# Designing a minibinder against alkaline shock protein

Our target is the alkaline shock protein from Thermotogota.

Target sequence: MKIMLEHGELEITVEALKKIVYLATVESYGTVGIGESRSFFERIFGGDKGIKIEELEDSSLNVDVYIEVEYGVNIKEVARNIADNVAHKLKTLAGCENLNITVHVVGIK

Starting binder sequence: PSYLERIRRLLYKEVEEEEEEEDEGSVRRKYPKSVKYFKMIMKFVKMLEKYDDADLEKYFIIKQ

Computed backbone of the complex, before any changes:
Amino acid sequence: MKIMLEHGELEITVEALKKIVYLATVESYGTVGIGESRSFFERIFGGDKGIKIEELEDSSLNVDVYIEVEYGVNIKEVARNIADNVAHKLKTLAGCENLNITVHVVGIK
Amino acid sequence: PSYLERIRRLLYKEVEEEEEEEDEGSVRRKYPKSVKYFKMIMKFVKMLEKYDDADLEKYFIIKQ
């Protein structure tokens, strides 16, 4: 994501966007997960492999987050909390306006 | 200068070129967009510090 200035440009990299999404997911899942540490996401998907970001020409972002949840958790609530926090952090930390955030539950552990 | 200071200078460069007598207080009204961007970057930097990540060159690229 590029910020054009009169005498140059400042780029917010895809790596920055992925980091924001990663940390927002860990914060949310760590607060609603049952008995799990925040490293759960890293163990299953190797860090940022469970995050896909597509930046469109109209400055929209398509964000896909892939998680596993614990047996017995409220999947809908976990997904909603993650999506809400991801949207909030992308807006406040990177100025993203048009966000399409999908949380994919790919398994139960 | 730190990489963060280089980012700050780029965002406020128009002020430095237009004014010979610089005062920190006068910049905000003339370039509110640049102030907004710097505030967002500072929030992200604080978040990174919370998780012991200080590699700003990975997340922000300056080009002229």
């Amino acid at each position: 994501m590029k910020i054009m200035l009169e005498h140059g440009e400042l780029e917010i990299t895809v790596e920055a966007l992925k980091k924001i999404v990663y940390l927002a997911t860990v914060e949310s899942y760590g607060t609603v997960g049952i008995g799990e540490s925040r490293s759960f996401f890293e163990r299953i998907f190797g860090g940022d492999k469970g995050i896909k970001i597509e930046e469109l020409e109209d400055s929209s972002l398509n964000v896909d987050v892939y998680i596993e949840v614990e047996y017995g958790v409220n999947i809908k609530e976990v997904a909603r909390n993650i999506a809400d926090n991801v949207a909030h952090k992308l807006k406040t930390l990177a100025g993203c306006e048009n966000l399409n955030i999908t949380v994919h539950v790919v398994g139960i552990k | 200068p730190s990489y963060l200071e280089r980012i700050r200078r780029l965002l406020y460069k128009e002020v430095e070129e237009e004014e010979e007598e610089e005062d920190e207080g006068s910049v905000r009204r003339k370039y509110p967009k640049s102030v907004k961007y710097f505030k967002m970057i500072m929030k992200f930097v604080k978040m990174l510090e919370k998780y012991d990540d200080a590699d700003l060159e990975k997340y922000f690229i300056i080009k002229q």

Nobody has measured binding here, so every structure and outcome we discuss is a computed prediction.

## K43F/Y59T

We begin with K43F/Y59T, and predicted binding is reduced. In a binder loop, Y59 lies against target E15, A16 and K19. Threonine keeps the backbone hydrogen bonds to target T13 but reaches only A16 of those three. That loss may outweigh the contact F43, in the binder's second helix, makes with target L93. The starting design remains the running best.

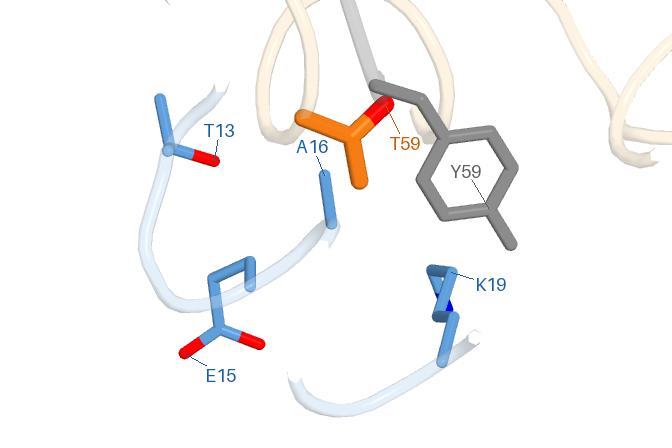
Y59T near target T13, E15, A16 and K19, with the old side chain gray, the new one orange and target residues blue. Dashes in these pictures mark polar contacts in a single prediction; the description keeps to bonds found in a majority of the models.

## L10F/Y37N

With L10F/Y37N, predicted binding improves. In the binder's first helix, leucine 10 touches target L5 and H7. Phenylalanine extends that to target G8, E9 and L10, and adds a backbone hydrogen bond to H7. Binder position 37 meets target I3 either way, so the broader ring is the likelier contributor, though we cannot separate the substitutions. Both carry forward.

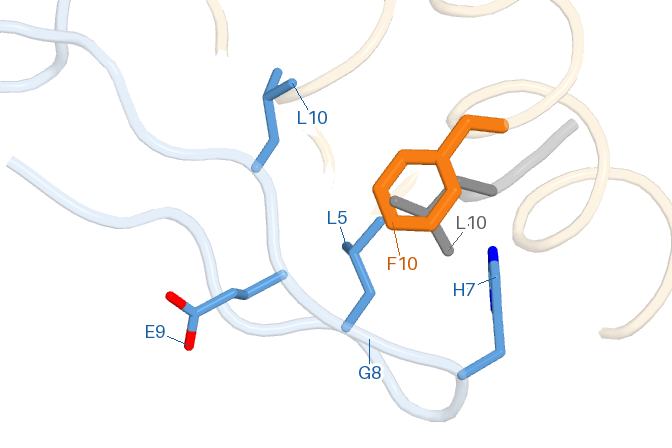
L10F beside target L5, H7, G8, E9 and L10.

## D52E/K63R

The candidate D52E/K63R improves predicted binding. On the binder's strand, arginine preserves lysine's backbone pairing with target E9 and its salt bridges to E9 and E11, while the close approach to target K2 disappears. Perhaps that eases repulsion between positive charges. Binder position 52 has no lasting target contact in either form. This becomes the running best.

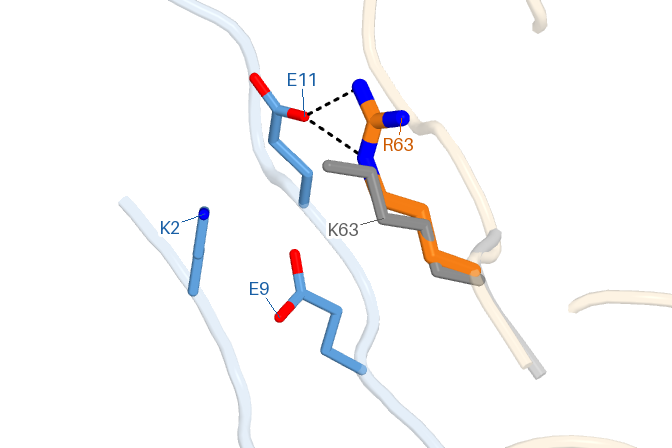
K63R with target K2, E9 and E11.

## F60K/R63W

Now take F60K/R63W: predicted binding is greatly reduced. The binder cannot be placed reliably, so we have only the old contacts to consider. Lysine puts a charge where F60 rests on hydrophobic target I12, and tryptophan removes the charge that pairs with target E9 and E11. Either could hurt, and we keep neither.

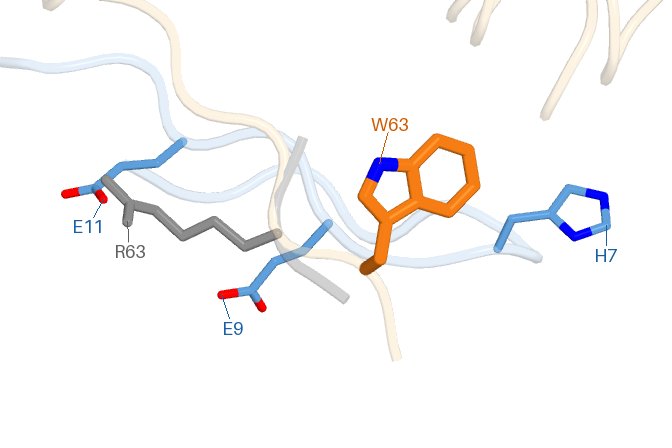
R63W with target H7, E9 and E11.

## L11Y/I62E

For L11Y/I62E, predicted binding falls steeply. Binder position 11 trades hydrophobic target L10 for E6, and neighboring binder F10 loses target L5, G8 and its hydrogen bond to H7. The larger tyrosine may displace the first helix. Binder position 62 only grazes the target before and after, but glutamate could also disturb that strand. The running best stands.

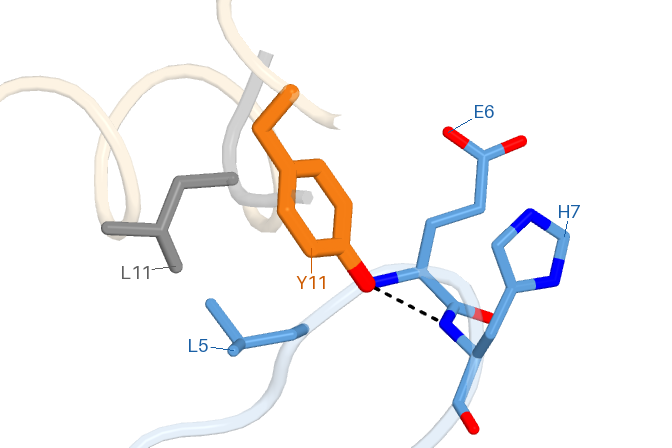
L11Y near target L5, E6 and H7, with the old binder overlaid on the new pose.

## F10N/N37Y

Substituting F10N/N37Y greatly reduces predicted binding. Small, polar asparagine holds none of the ring's contacts with target L5 and H7 through L10. The restored binder Y37 touches target I3 and L10, apparently without making up for that loss. We retain F10 and N37.

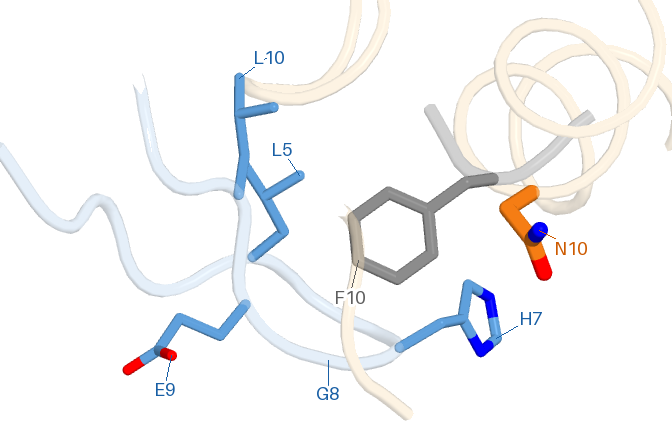
F10N with target L5, H7, G8, E9 and L10.

## P32R/K39R

Next comes P32R/K39R, and predicted binding is improved. Both positions lie in the binder's second helix, and neither steadily touches the target before or after, so their own contacts offer no explanation. Elsewhere, binder K30 gains a salt bridge to target E6, while binder F44 and I61 pick up target K19 and E11, respectively. The helix may settle differently. Both arginines join the running best.

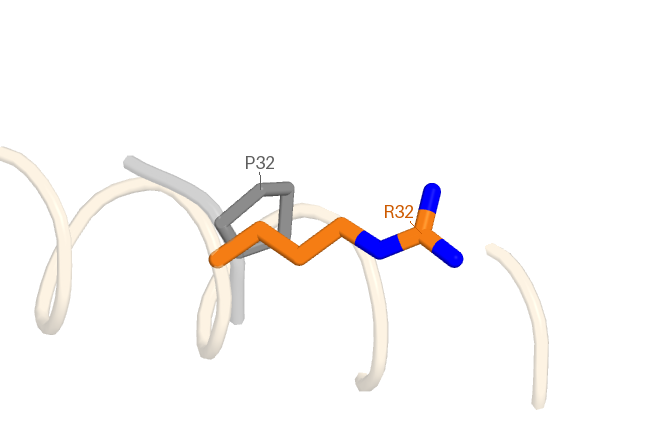
P32R, with no target residue near enough to draw.

## F10V/I41Y

The pair F10V/I41Y leaves predicted binding greatly reduced, and no dependable arrangement of the complex emerges. In the running best, binder F10 and I41 both touch target L10. Shrinking one while enlarging the other plausibly spoils that shared fit, so the candidate is dropped.

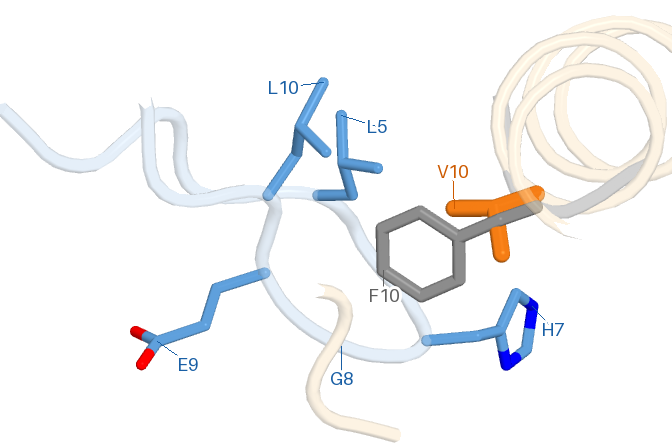
F10V alongside target L5, H7, G8, E9 and L10.

## F10L/F60L

What about F10L/F60L? Predicted binding is reduced. Leucine at binder position 10 keeps target L5 and H7 but gives up G8, E9 and L10, while binder L60 still meets target I12. This suggests that side chain size and shape matter along with hydrophobicity. Both phenylalanines stay.

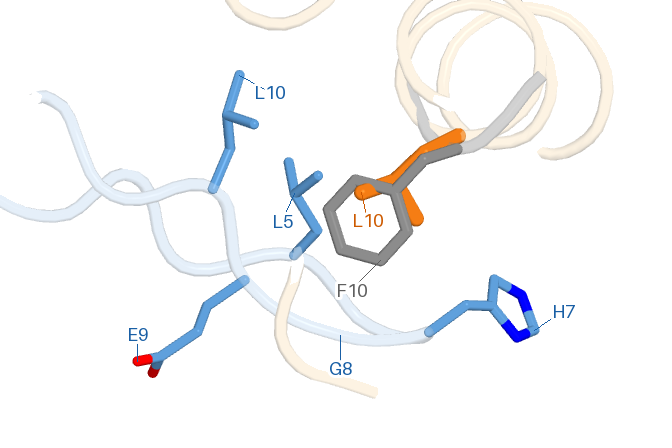
F10L near target L5, H7, G8, E9 and L10.

## F44R/I61K

With F44R/I61K, we see a large reduction in predicted binding, and the new contacts are too uncertain to read. Binder F44 normally sits among target A16, K19, I20 and L93, a mostly hydrophobic patch whose one charge would probably repel arginine. Binder I61 pairs with the backbone of target E11, and lysine generally favors strands less than isoleucine does. Neither substitution is kept.

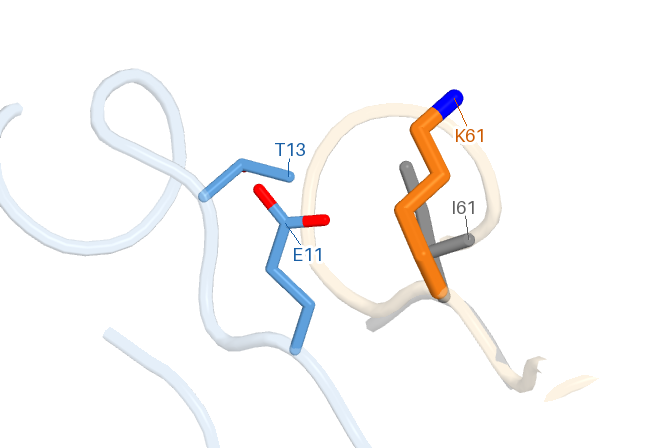
I61K beside target E11 and T13.

## L48F/Q64M

The candidate L48F/Q64M reduces predicted binding. In the second helix, F48 keeps leucine's contact with target K19 and adds L23. However, binder Y51 loses that same L23, and binder F44 loses target K19 and L93, so the new ring may crowd its neighbors. The binder's terminal residue only brushes target H7 and G8 in either form. We keep the running best.

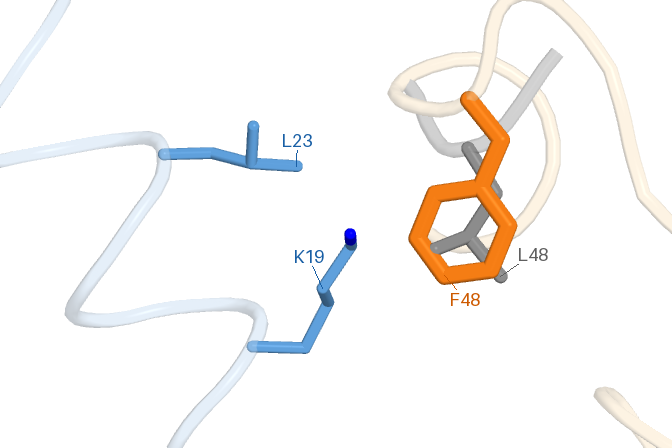
L48F with target K19 and L23.

## K30Y/F44L

After K30Y/F44L, predicted binding is much reduced. Tyrosine forfeits the salt bridge to target E6. Binder L44 retains target I20 and L93 and gains I12, but lets go of A16 and K19. Binder D53 also loses its salt bridge to K19. Lost charge pairing and altered packing could both contribute, and we set this candidate aside.

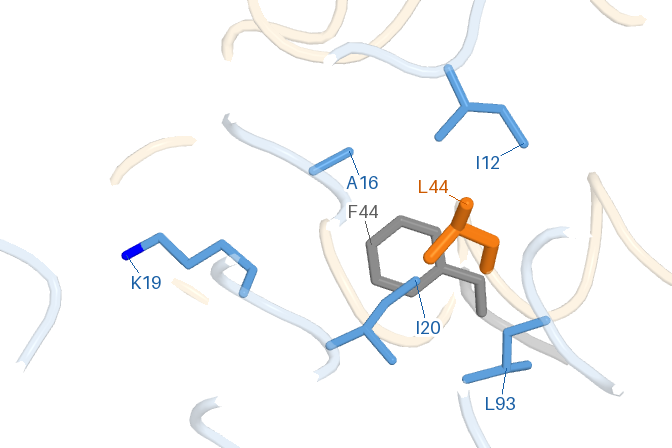
F44L among target I12, A16, K19, I20 and L93.

## E17Y/Y59S

Turning to E17Y/Y59S, we find predicted binding greatly reduced. Binder position 17 makes no persistent contact either way. Serine 59 preserves the backbone hydrogen bonds to target T13 but loses the packing against E15, A16 and K19. As with threonine, backbone bonding alone seems insufficient here. Nothing carries forward.

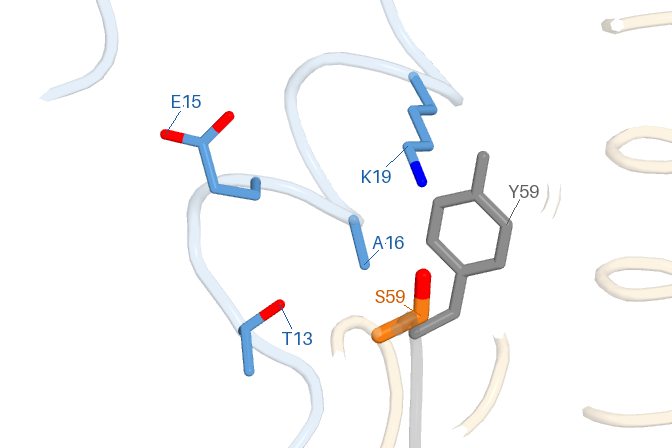
Y59S near target T13, E15, A16 and K19.

## M40I/R63Y

For M40I/R63Y, predicted binding is reduced. Isoleucine touches target L93 and A94 just as methionine does. Binder Y63 stays paired with the backbone of target E9, but a hydrogen bond replaces the salt bridge to E11. Losing the charge may matter, although packing also thins at binder L11, F44 and I61. We stay with M40 and R63.

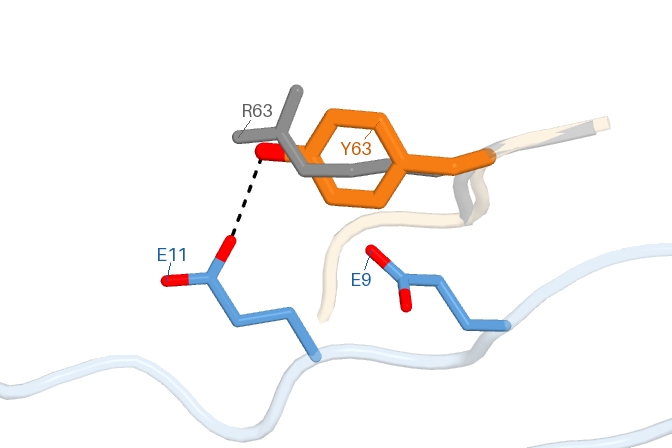
R63Y beside target E9 and E11.

## I41W/Y59W

Introducing I41W/Y59W sharply reduces predicted binding. Binder W59 retains all of tyrosine's partners, whereas position 41 leaves target L10 and merely skims T92 and L93. Suspicion therefore falls on excess bulk at 41, consistent with the earlier tyrosine there, though neither candidate isolates it. The running best holds.

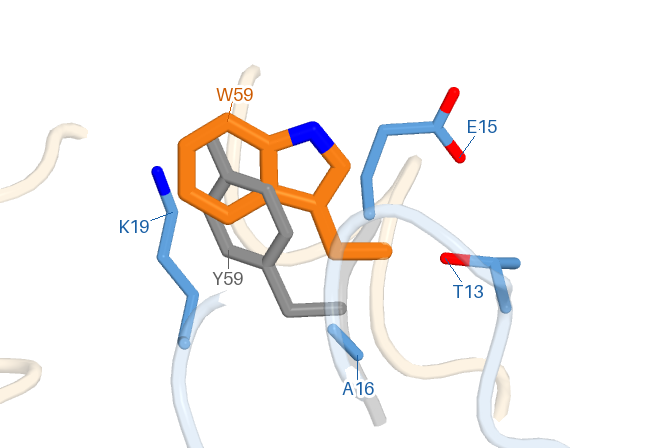
Y59W near target T13, E15, A16 and K19, with the old binder superimposed on the new pose.

## E14N/V15L

With E14N/V15L, predicted binding is greatly reduced. Asparagine removes a negative charge beside target E6 and forms hydrogen bonds to the backbone of E6 and H7, which sounds attractive. Binder position 15 has no stable contact before or after. But binder F10 and L11 both lose target L10, and binder F44 loses K19, so the local gains may cost packing elsewhere. We discard both substitutions.

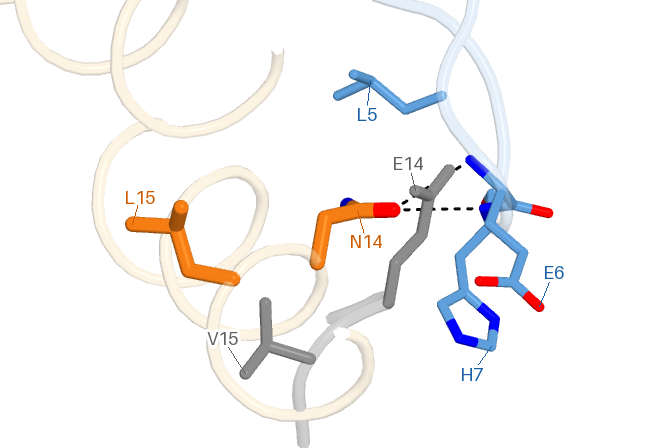
E14N/V15L with target L5, E6 and H7.

## The resulting design

Our overall best carries L10F/P32R/Y37N/K39R/D52E/K63R. Its predicted binding is greatly improved over the start, and its interface is modelled with confidence.

Final binder sequence: PSYLERIRRFLYKEVEEEEEEEDEGSVRRKYRKSVKNFRMIMKFVKMLEKYEDADLEKYFIIRQ

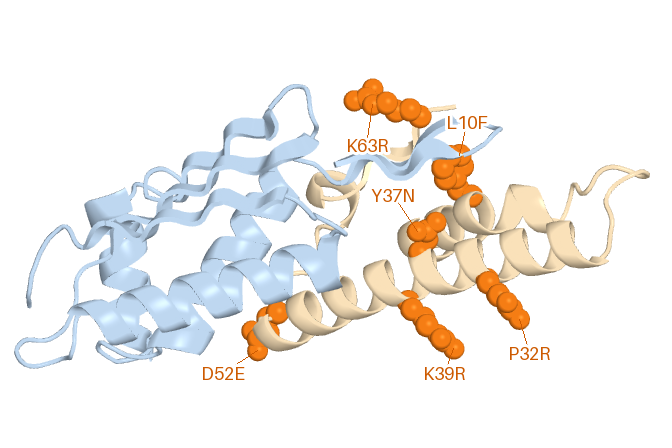
The whole final complex, with the target pale blue, the binder pale orange and side chains that differ from the start as orange spheres.

So what does this target want? Every candidate pairs two substitutions, so preferences at single positions remain inferences.

On the binder's helices, the predictions favor phenylalanine at 10, spread over target L5 and H7 through L10, and at 44, among target A16, K19, I20 and L93. Moderately sized hydrophobic residues at binder 11 and 41 complete the packing around target L10.

Along the binder's tail, they favor backbone pairing with target E9, E11 and T13, supported by binder Y59 against the target helix, F60 on target I12, and a strand-friendly I61. Complementary charges round this out: binder K30, D53 and R63 meet target E6, K19 and E11, respectively.

The predictions disfavor shrinking the binder's aromatic anchors, putting charges on its hydrophobic contacts, adding bulk at 11, 41 or 48, and replacing R63 with an aromatic residue. They also caution against gaining hydrogen bonds at the expense of existing packing.